The target is ribosomal protein L29 from Gluconobacter, a small component of the 50S subunit. Its binding site is mostly helical, a hydrophobic surface bordered by charged side chains. All structures and binding effects described here are predicted, and none has been measured.

Target sequence: MMSRELKELETARSEMREVRDFLKRADVKAALSGLNSDALFEVTFRASRSIVRINNVIERQQQLETA

The starting design is an 85-residue minibinder: PESIAEILEKAAKEGEGRAIAVLLELIADAPAAGPEDDEKLIDALVTVLEVLKIISKSEEQREKAEKFVKFLLALKALLKRERKS

Predicted structure:
């Protein structure tokens, strides 16, 4: 059984994937294509680094719960 | 195999929408940064989605952006709670 914390993290990862998929939509990319490219690059670069951190937190929590 | 920096540079030369698409494809594979980067990321995502709410001509895009902003703010609060524990 997953703990409440692990369920919250798994839910957060699922919702973040939905955010990712939304931003990948062609119509959304088209709407955003007029933004300043340096600002978009910084924002999206930080996005990928933080989602990997969420995955690592999930893995650490899973390891703690199986001890 | 190209480095992540080389991939992003090529995508950015093709346009900001292309750079966003490449970054989103790499999200699951990129290494993590510190916890302060998570909050900066969430702030950045909220900013992008708030801009989309202003510039989008699609009510559906604006409604989804608003939903995701609410989620991201809740996630930020969750991550702050995890740091304090």
């Amino acid at each position: 059984m997953m703990s409440r914390e692990l369920k919250e993290l798994e839910t957060a990862r699922s919702e973040m994937r939905e955010v990712r998929d939304f931003l990948k939509r062609a119509d959304v990319k088209a709407a955003l294509s007029g933004l300043n490219s340096d600002a978009l690059f910084e924002v999206t670069f930080r996005a990928s680094r933080s989602i990997v951190r969420i995955n690592n937190v999930i893995e650490r929590q899973q390891q703690l719960e199986t001890a | 195999p190209e480095s992540i920096a080389e991939i992003l540079e090529k995508a950015a030369k093709e346009g900001e929408g292309r750079a966003i698409a490449v970054l989103l494809e790499l999200i699951a594979d990129a290494p993590a940064a510190g916890p302060e980067d998570d909050e900066k990321l969430i702030d950045a995502l909220v900013t992008v989605l708030e801009v989309l709410k202003i510039i989008s001509k699609s009510e559906e895009q604006r409604e989804k952006a608003e939903k995701f902003v609410k989620f991201l703010l809740a996630l930020k609060a969750l991550l702050k709670r995890e740091r304090k524990s």

Initially, binder helix 3 lies against target Met16, Phe22 and Val43, while binder Asp38 pairs with target Ser50 and Arg53. Helix 4 runs along the target from Glu8 to Val28. Every mutation is in the binder, and each variant is compared with the baseline, the best design so far.

Tyrosine in place of Leu24, on helix 2, leaves the ranking about the same. The leucine has no consistent partner, whereas the tyrosine reaches target Leu23 and Lys29 in a shifted pose. The new contacts bring no clear advantage, so the baseline stands.

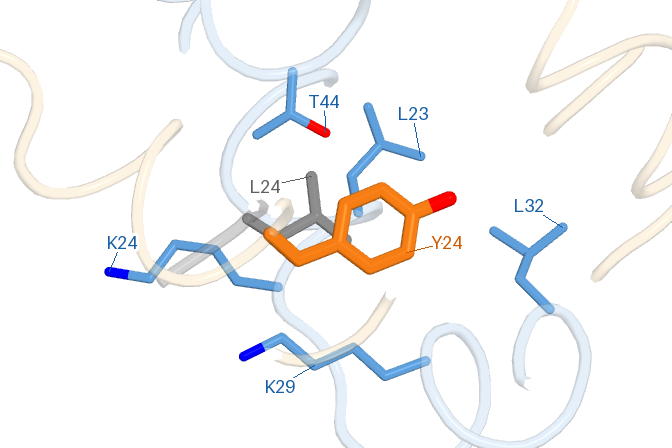
Tyrosine (orange) in place of Leu24 (gray) near target Leu23 and Lys29 (blue), with the old binder superimposed on the new pose. Each close-up shows one of several predicted models, with close polar atoms joined by dashes; only those that persist from model to model count as bonds in the text.

Phenylalanine in place of Ala30, with glutamine in place of Ala33, also makes little difference. Both alanines sit on helix 2 at the fringe of the interface. The pose moves, but the ring only grazes target Arg49 and the glutamine finds no lasting contact.

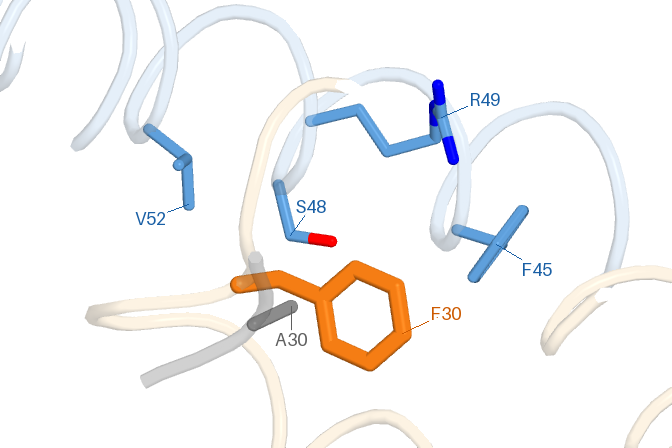
Phenylalanine in place of Ala30, with target Phe45, Ser48, Arg49 and Val52.

Isoleucine in place of Gly17 and tyrosine in place of Ala65 are together predicted to weaken binding. Gly17, on helix 2, has no regular target contact, and Ala65, on helix 4, just brushes target Phe22. The variant cannot be placed reliably, so contacts offer no explanation.

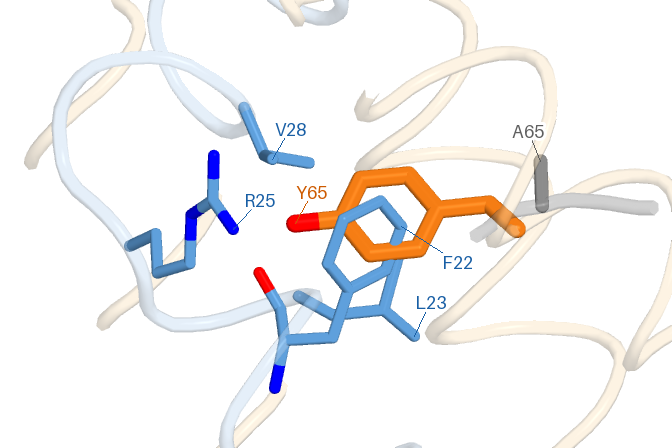
Tyrosine in place of Ala65, superimposed on the earlier pose beside target Phe22, Leu23, Arg25 and Val28.

With asparagine in place of Leu24 and leucine in place of Pro31, the design ranks far higher. Where the proline skims target Arg49 and Val52, Leu31 settles against target Glu42, Val43 and Arg46 in a shifted pose, and the backbones of binder Leu31 and Gly34 hydrogen-bond to that arginine. Asn24 hardly reaches target Asn36. Replacing proline plausibly lets the end of helix 2 fit more closely, though the two mutations are not separated here. Both enter the baseline.

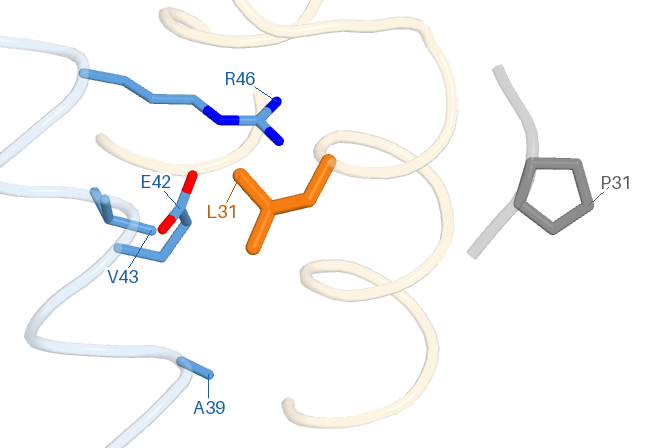
Leucine in place of Pro31 near target Glu42, Val43 and Arg46, with the old binder superimposed on the new pose.

Tryptophan in place of both Leu49 and Phe71 is predicted to weaken binding greatly. In the baseline, Leu49 on helix 3 meets target Phe22, and Phe71 on helix 4 meets target Ala12 and Glu15. The large rings may not fit, but without a trustworthy pose that remains a guess.

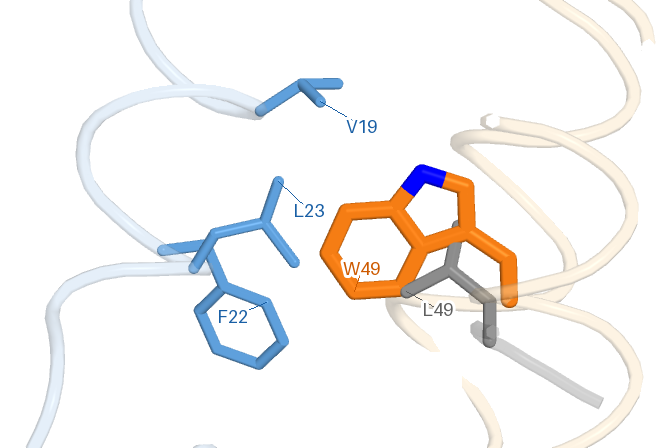
Tryptophan in place of Leu49, with target Val19, Phe22 and Leu23.

Lysine in place of Pro35, in the loop before helix 3, ranks lower. Either residue makes only glancing contact with target Arg46. Despite added packing elsewhere, binder Asp38 loses its hydrogen bond to target Ser50, so the rigid proline may help position it.

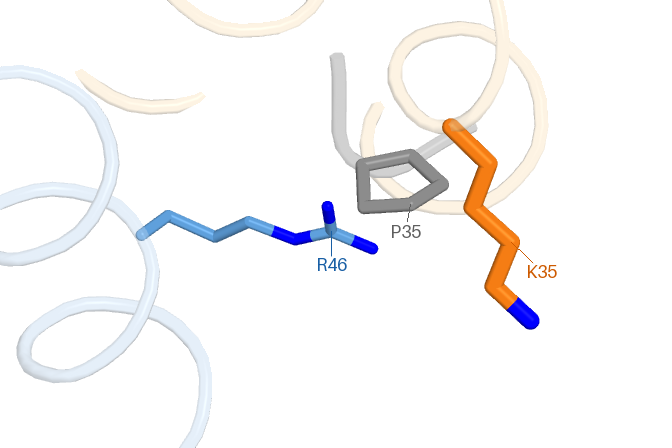
Lysine in place of Pro35, beside target Arg46.

Glycine in place of Asn24, combined with methionine in place of Phe71, ranks about level with the baseline. The glycine gives up a marginal contact, and the methionine keeps target Glu15 but leaves Ala12. New packing elsewhere may offset the lost salt bridge between binder Lys67 and target Glu18.

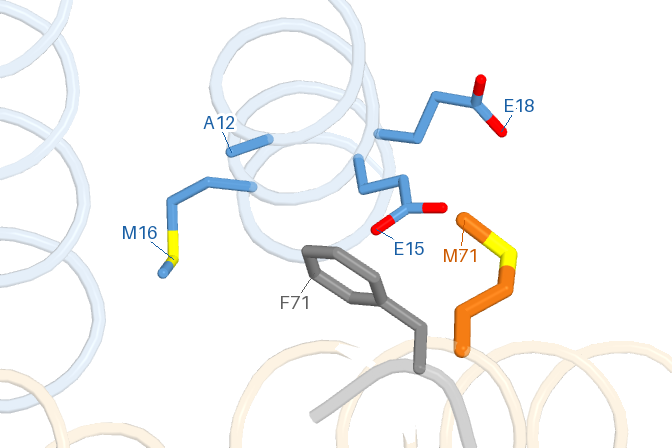
Methionine in place of Phe71, with target Ala12, Glu15, Met16 and Glu18.

Aspartate in place of Leu31 sends the design far down the ranking. It forms a salt bridge with target Arg46, but sacrifices the leucine's packing and backbone hydrogen bond and puts a negative charge beside target Glu42. Binder Asp38 also lets go of target Ser50. Nonpolar packing appears to suit this spot much better than a carboxylate.

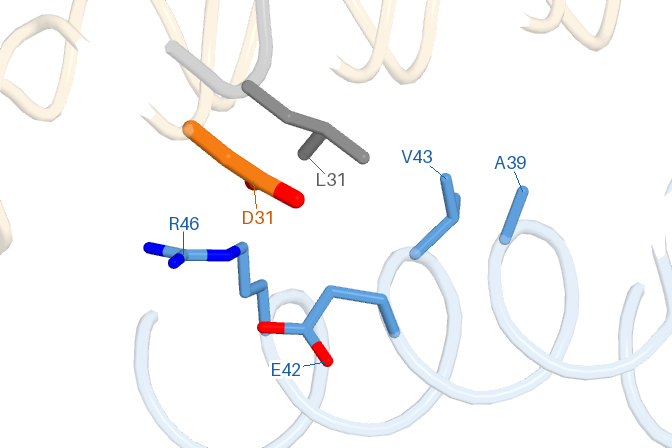
Aspartate in place of Leu31, with target Glu42, Val43 and Arg46.

Lysine in place of Phe71 is predicted to strengthen binding. It lies against target Glu15 as the ring does, loses target Ala12, and takes over the salt bridge to target Glu18 from binder Lys67. A long, positively tipped chain seems a better match for this acidic stretch than phenylalanine or methionine. Lys71 is carried forward.

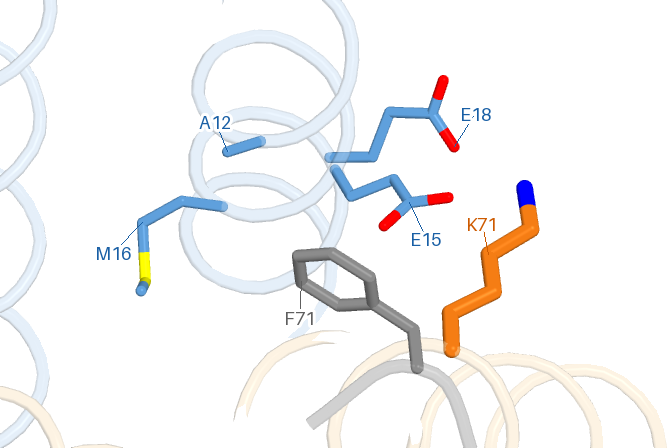
Lysine in place of Phe71, with target Ala12, Glu15, Met16 and Glu18.

A variant with tyrosine in place of Asp38 and tryptophan in place of Phe68 ranks lower. The tyrosine rests on target Ser50 without the aspartate's hydrogen bond or its salt bridge to target Arg53. On helix 4, the tryptophan trades target Phe22 for Glu15, and binder Lys71 loses its salt bridge. Either mutation could be responsible.

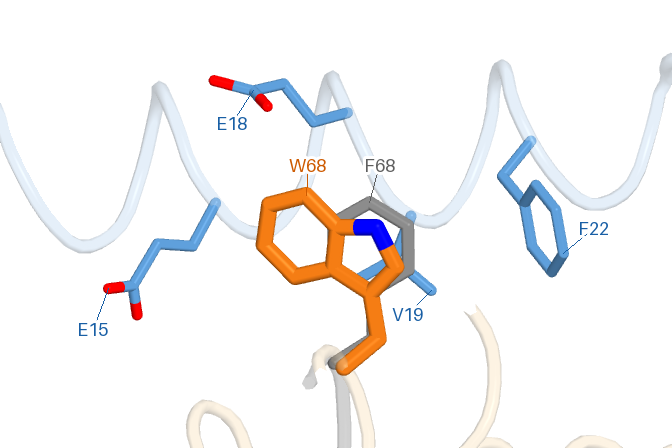
Tryptophan in place of Phe68, with target Glu15, Glu18, Val19 and Phe22.

Tyrosine in place of Asn24, with arginine in place of Asp38, is predicted to weaken binding sharply. The tyrosine gains contact with target Asn36 and Ala39, but position 38 loses both polar partners and binder Gly34 loses its hydrogen bond to target Arg46. A positive charge is probably unwelcome among these target arginines.

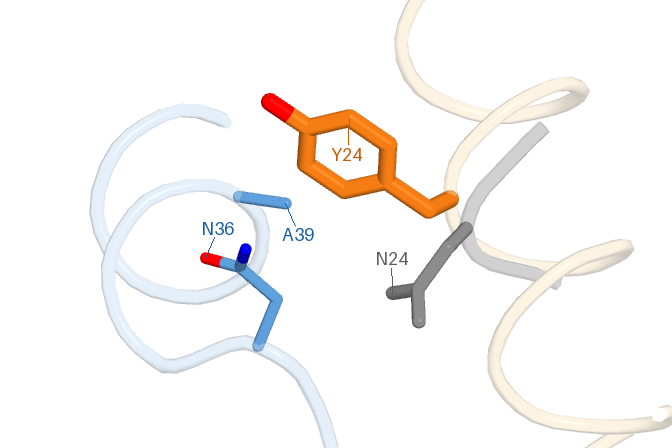
Tyrosine in place of Asn24, with target Asn36 and Ala39.

Putting tyrosine in place of Leu75 and methionine in place of Glu82, both on helix 4, moves the design higher. The tyrosine keeps the leucine's contact with target Ala12 and extends to target Met16 and Ile54. The methionine removes a negative charge near target Glu8 and leans on target Leu9. Either could help, and both join the baseline.

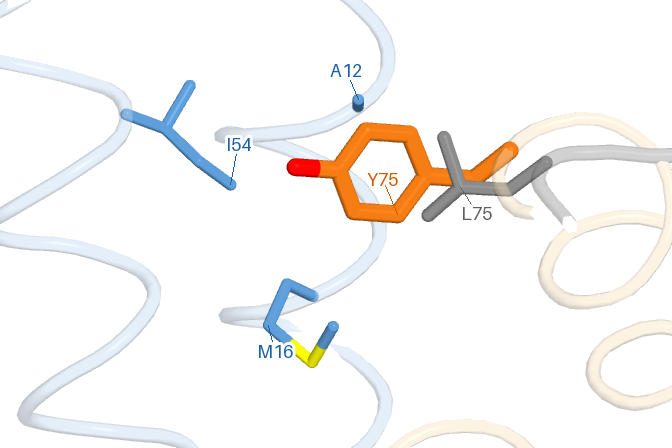
Tyrosine in place of Leu75, with target Ala12, Met16 and Ile54.

Leucine in place of Gln61, early in helix 4, leaves predicted binding essentially unchanged. Hydrogen bonds to target Asp27 give way to packing against it and target Phe22, while contact with target Val28 persists. The exchange looks even, and the glutamine stays.

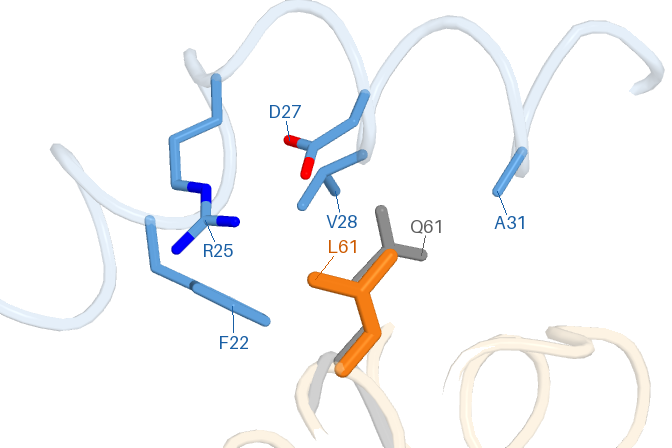
Leucine in place of Gln61, with target Phe22, Asp27 and Val28.

One turn along, methionine in place of Lys64 has no appreciable effect on rank. Both side chains lie against target Phe22. Removing the charge near target Arg25 brings no evident benefit, perhaps because solvent already screens the repulsion.

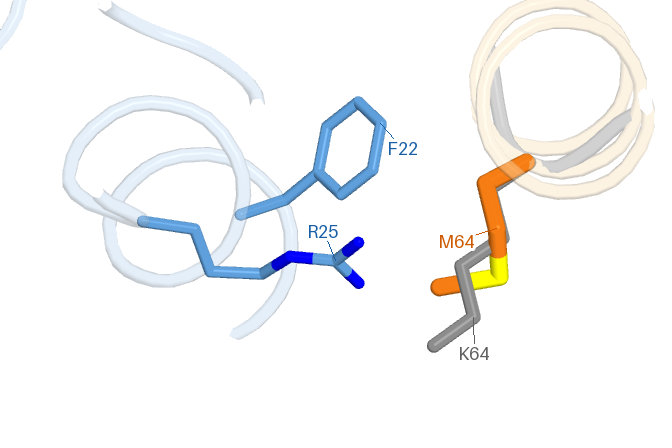
Methionine in place of Lys64, with target Phe22 and Arg25.

Phenylalanine in place of Leu41 and valine in place of Leu52, both on helix 3, rank lower together. The ring keeps target Arg46 and adds Met16, Val43 and Ala47, while the valine keeps target Leu32 but loses Phe22. Binder Glu36, Asp38 and Leu72 each lose an interaction, including the hydrogen bond to target Ser50, so the ring may crowd its surroundings.

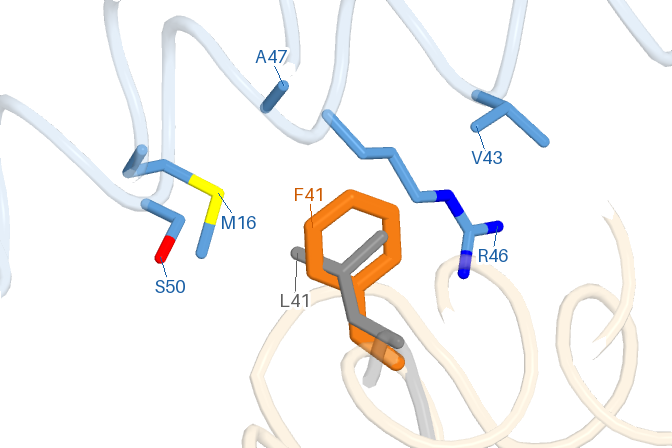
Phenylalanine in place of Leu41, with target Met16, Val43, Arg46 and Ala47.

With asparagine in place of Leu52, the ranking holds about steady. The leucine's packing against target Phe22 and Leu32 fades to light contact, apparently at little cost. This tolerance points toward Phe41 as the previous variant's problem, although valine is not tested alone. The baseline keeps Leu52.

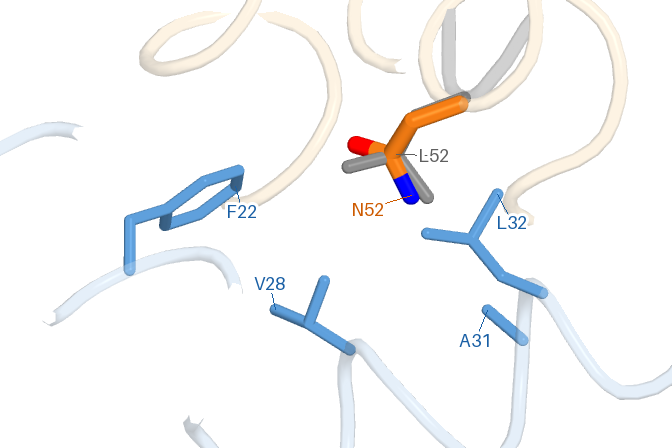
Asparagine in place of Leu52, with target Phe22, Val28, Ala31 and Leu32.

Glycine in place of Ala30, plus glutamine in place of Arg81, is predicted to weaken binding. Position 30 stays at the edge of target Arg46, while the glutamine forfeits the salt bridge from helix 4 to target Glu8. That loss could explain the drop, as could glycine loosening helix 2.

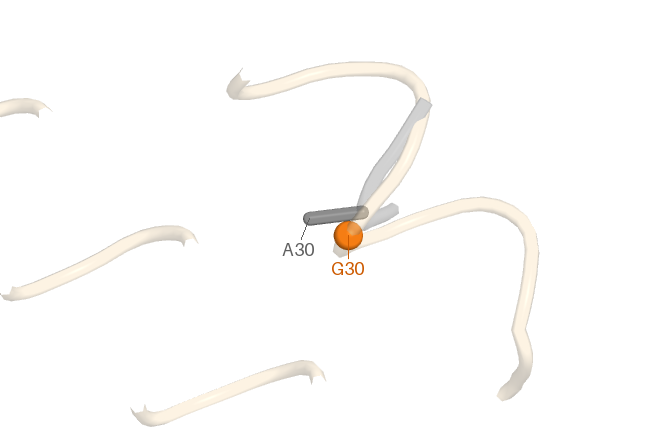
Glycine in place of Ala30, with no target residue near enough to show.

Phenylalanine in place of Val48, on helix 3, ranks higher. The valine contacts target Leu23 and Leu32, whereas the ring reaches target Ala39, Leu40 and Val43, and binder Leu49 picks up target Leu23. The larger side chain seems to fill this hydrophobic patch more fully, and it is kept.

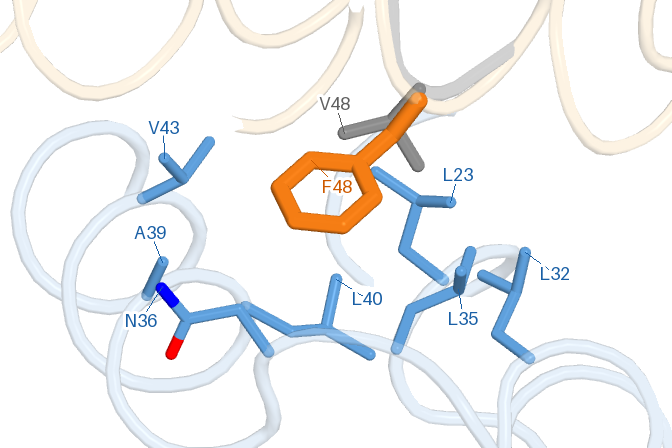
Phenylalanine in place of Val48, with target Leu23, Leu32, Ala39, Leu40 and Val43.

The best design overall carries Asn24, Leu31, Phe48, Lys71, Tyr75 and Met82. It ranks far above the start, and its interface is predicted with confidence.

Its sequence is: PESIAEILEKAAKEGEGRAIAVLNELIADALAAGPEDDEKLIDALVTFLEVLKIISKSEEQREKAEKFVKKLLAYKALLKRMRKS

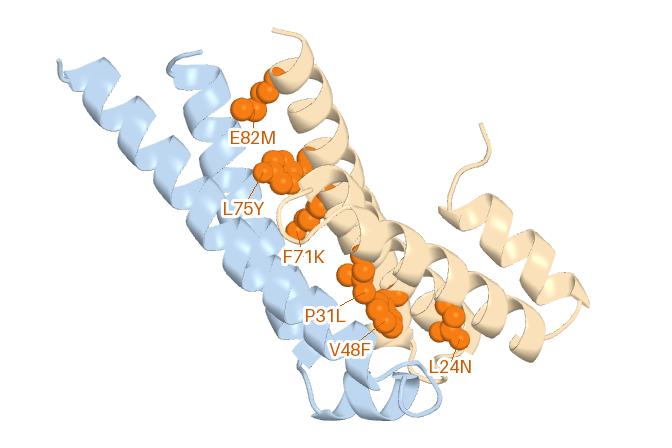
The final complex, with the target pale blue, the binder pale orange and side chains that differ from the start as orange spheres.

The predictions favor a hydrophobic center, with binder Leu45, Phe48, Leu49, Phe68 and Leu72 covering the surface around target Met16, Val19, Phe22 and Val43. They also favor leucine at binder position 31, with backbone hydrogen bonds to target Arg46, and the combination of aromatic Tyr75 and uncharged Met82 on helix 4. Around this center, the preferred charges complement the target's: binder Asp38 for target Arg53 and Ser50, binder Lys71 for target Glu18, and probably binder Arg81 for target Glu8.

Binder positions 52, 61 and 64 tolerate the single mutations tried. The predictions argue against aspartate at 31, lysine at 35 and paired tryptophans at 49 and 71. Extra contact is also a poor trade when it disturbs Asp38, since every variant seen to lose its hydrogen bond to target Ser50 ranks lower.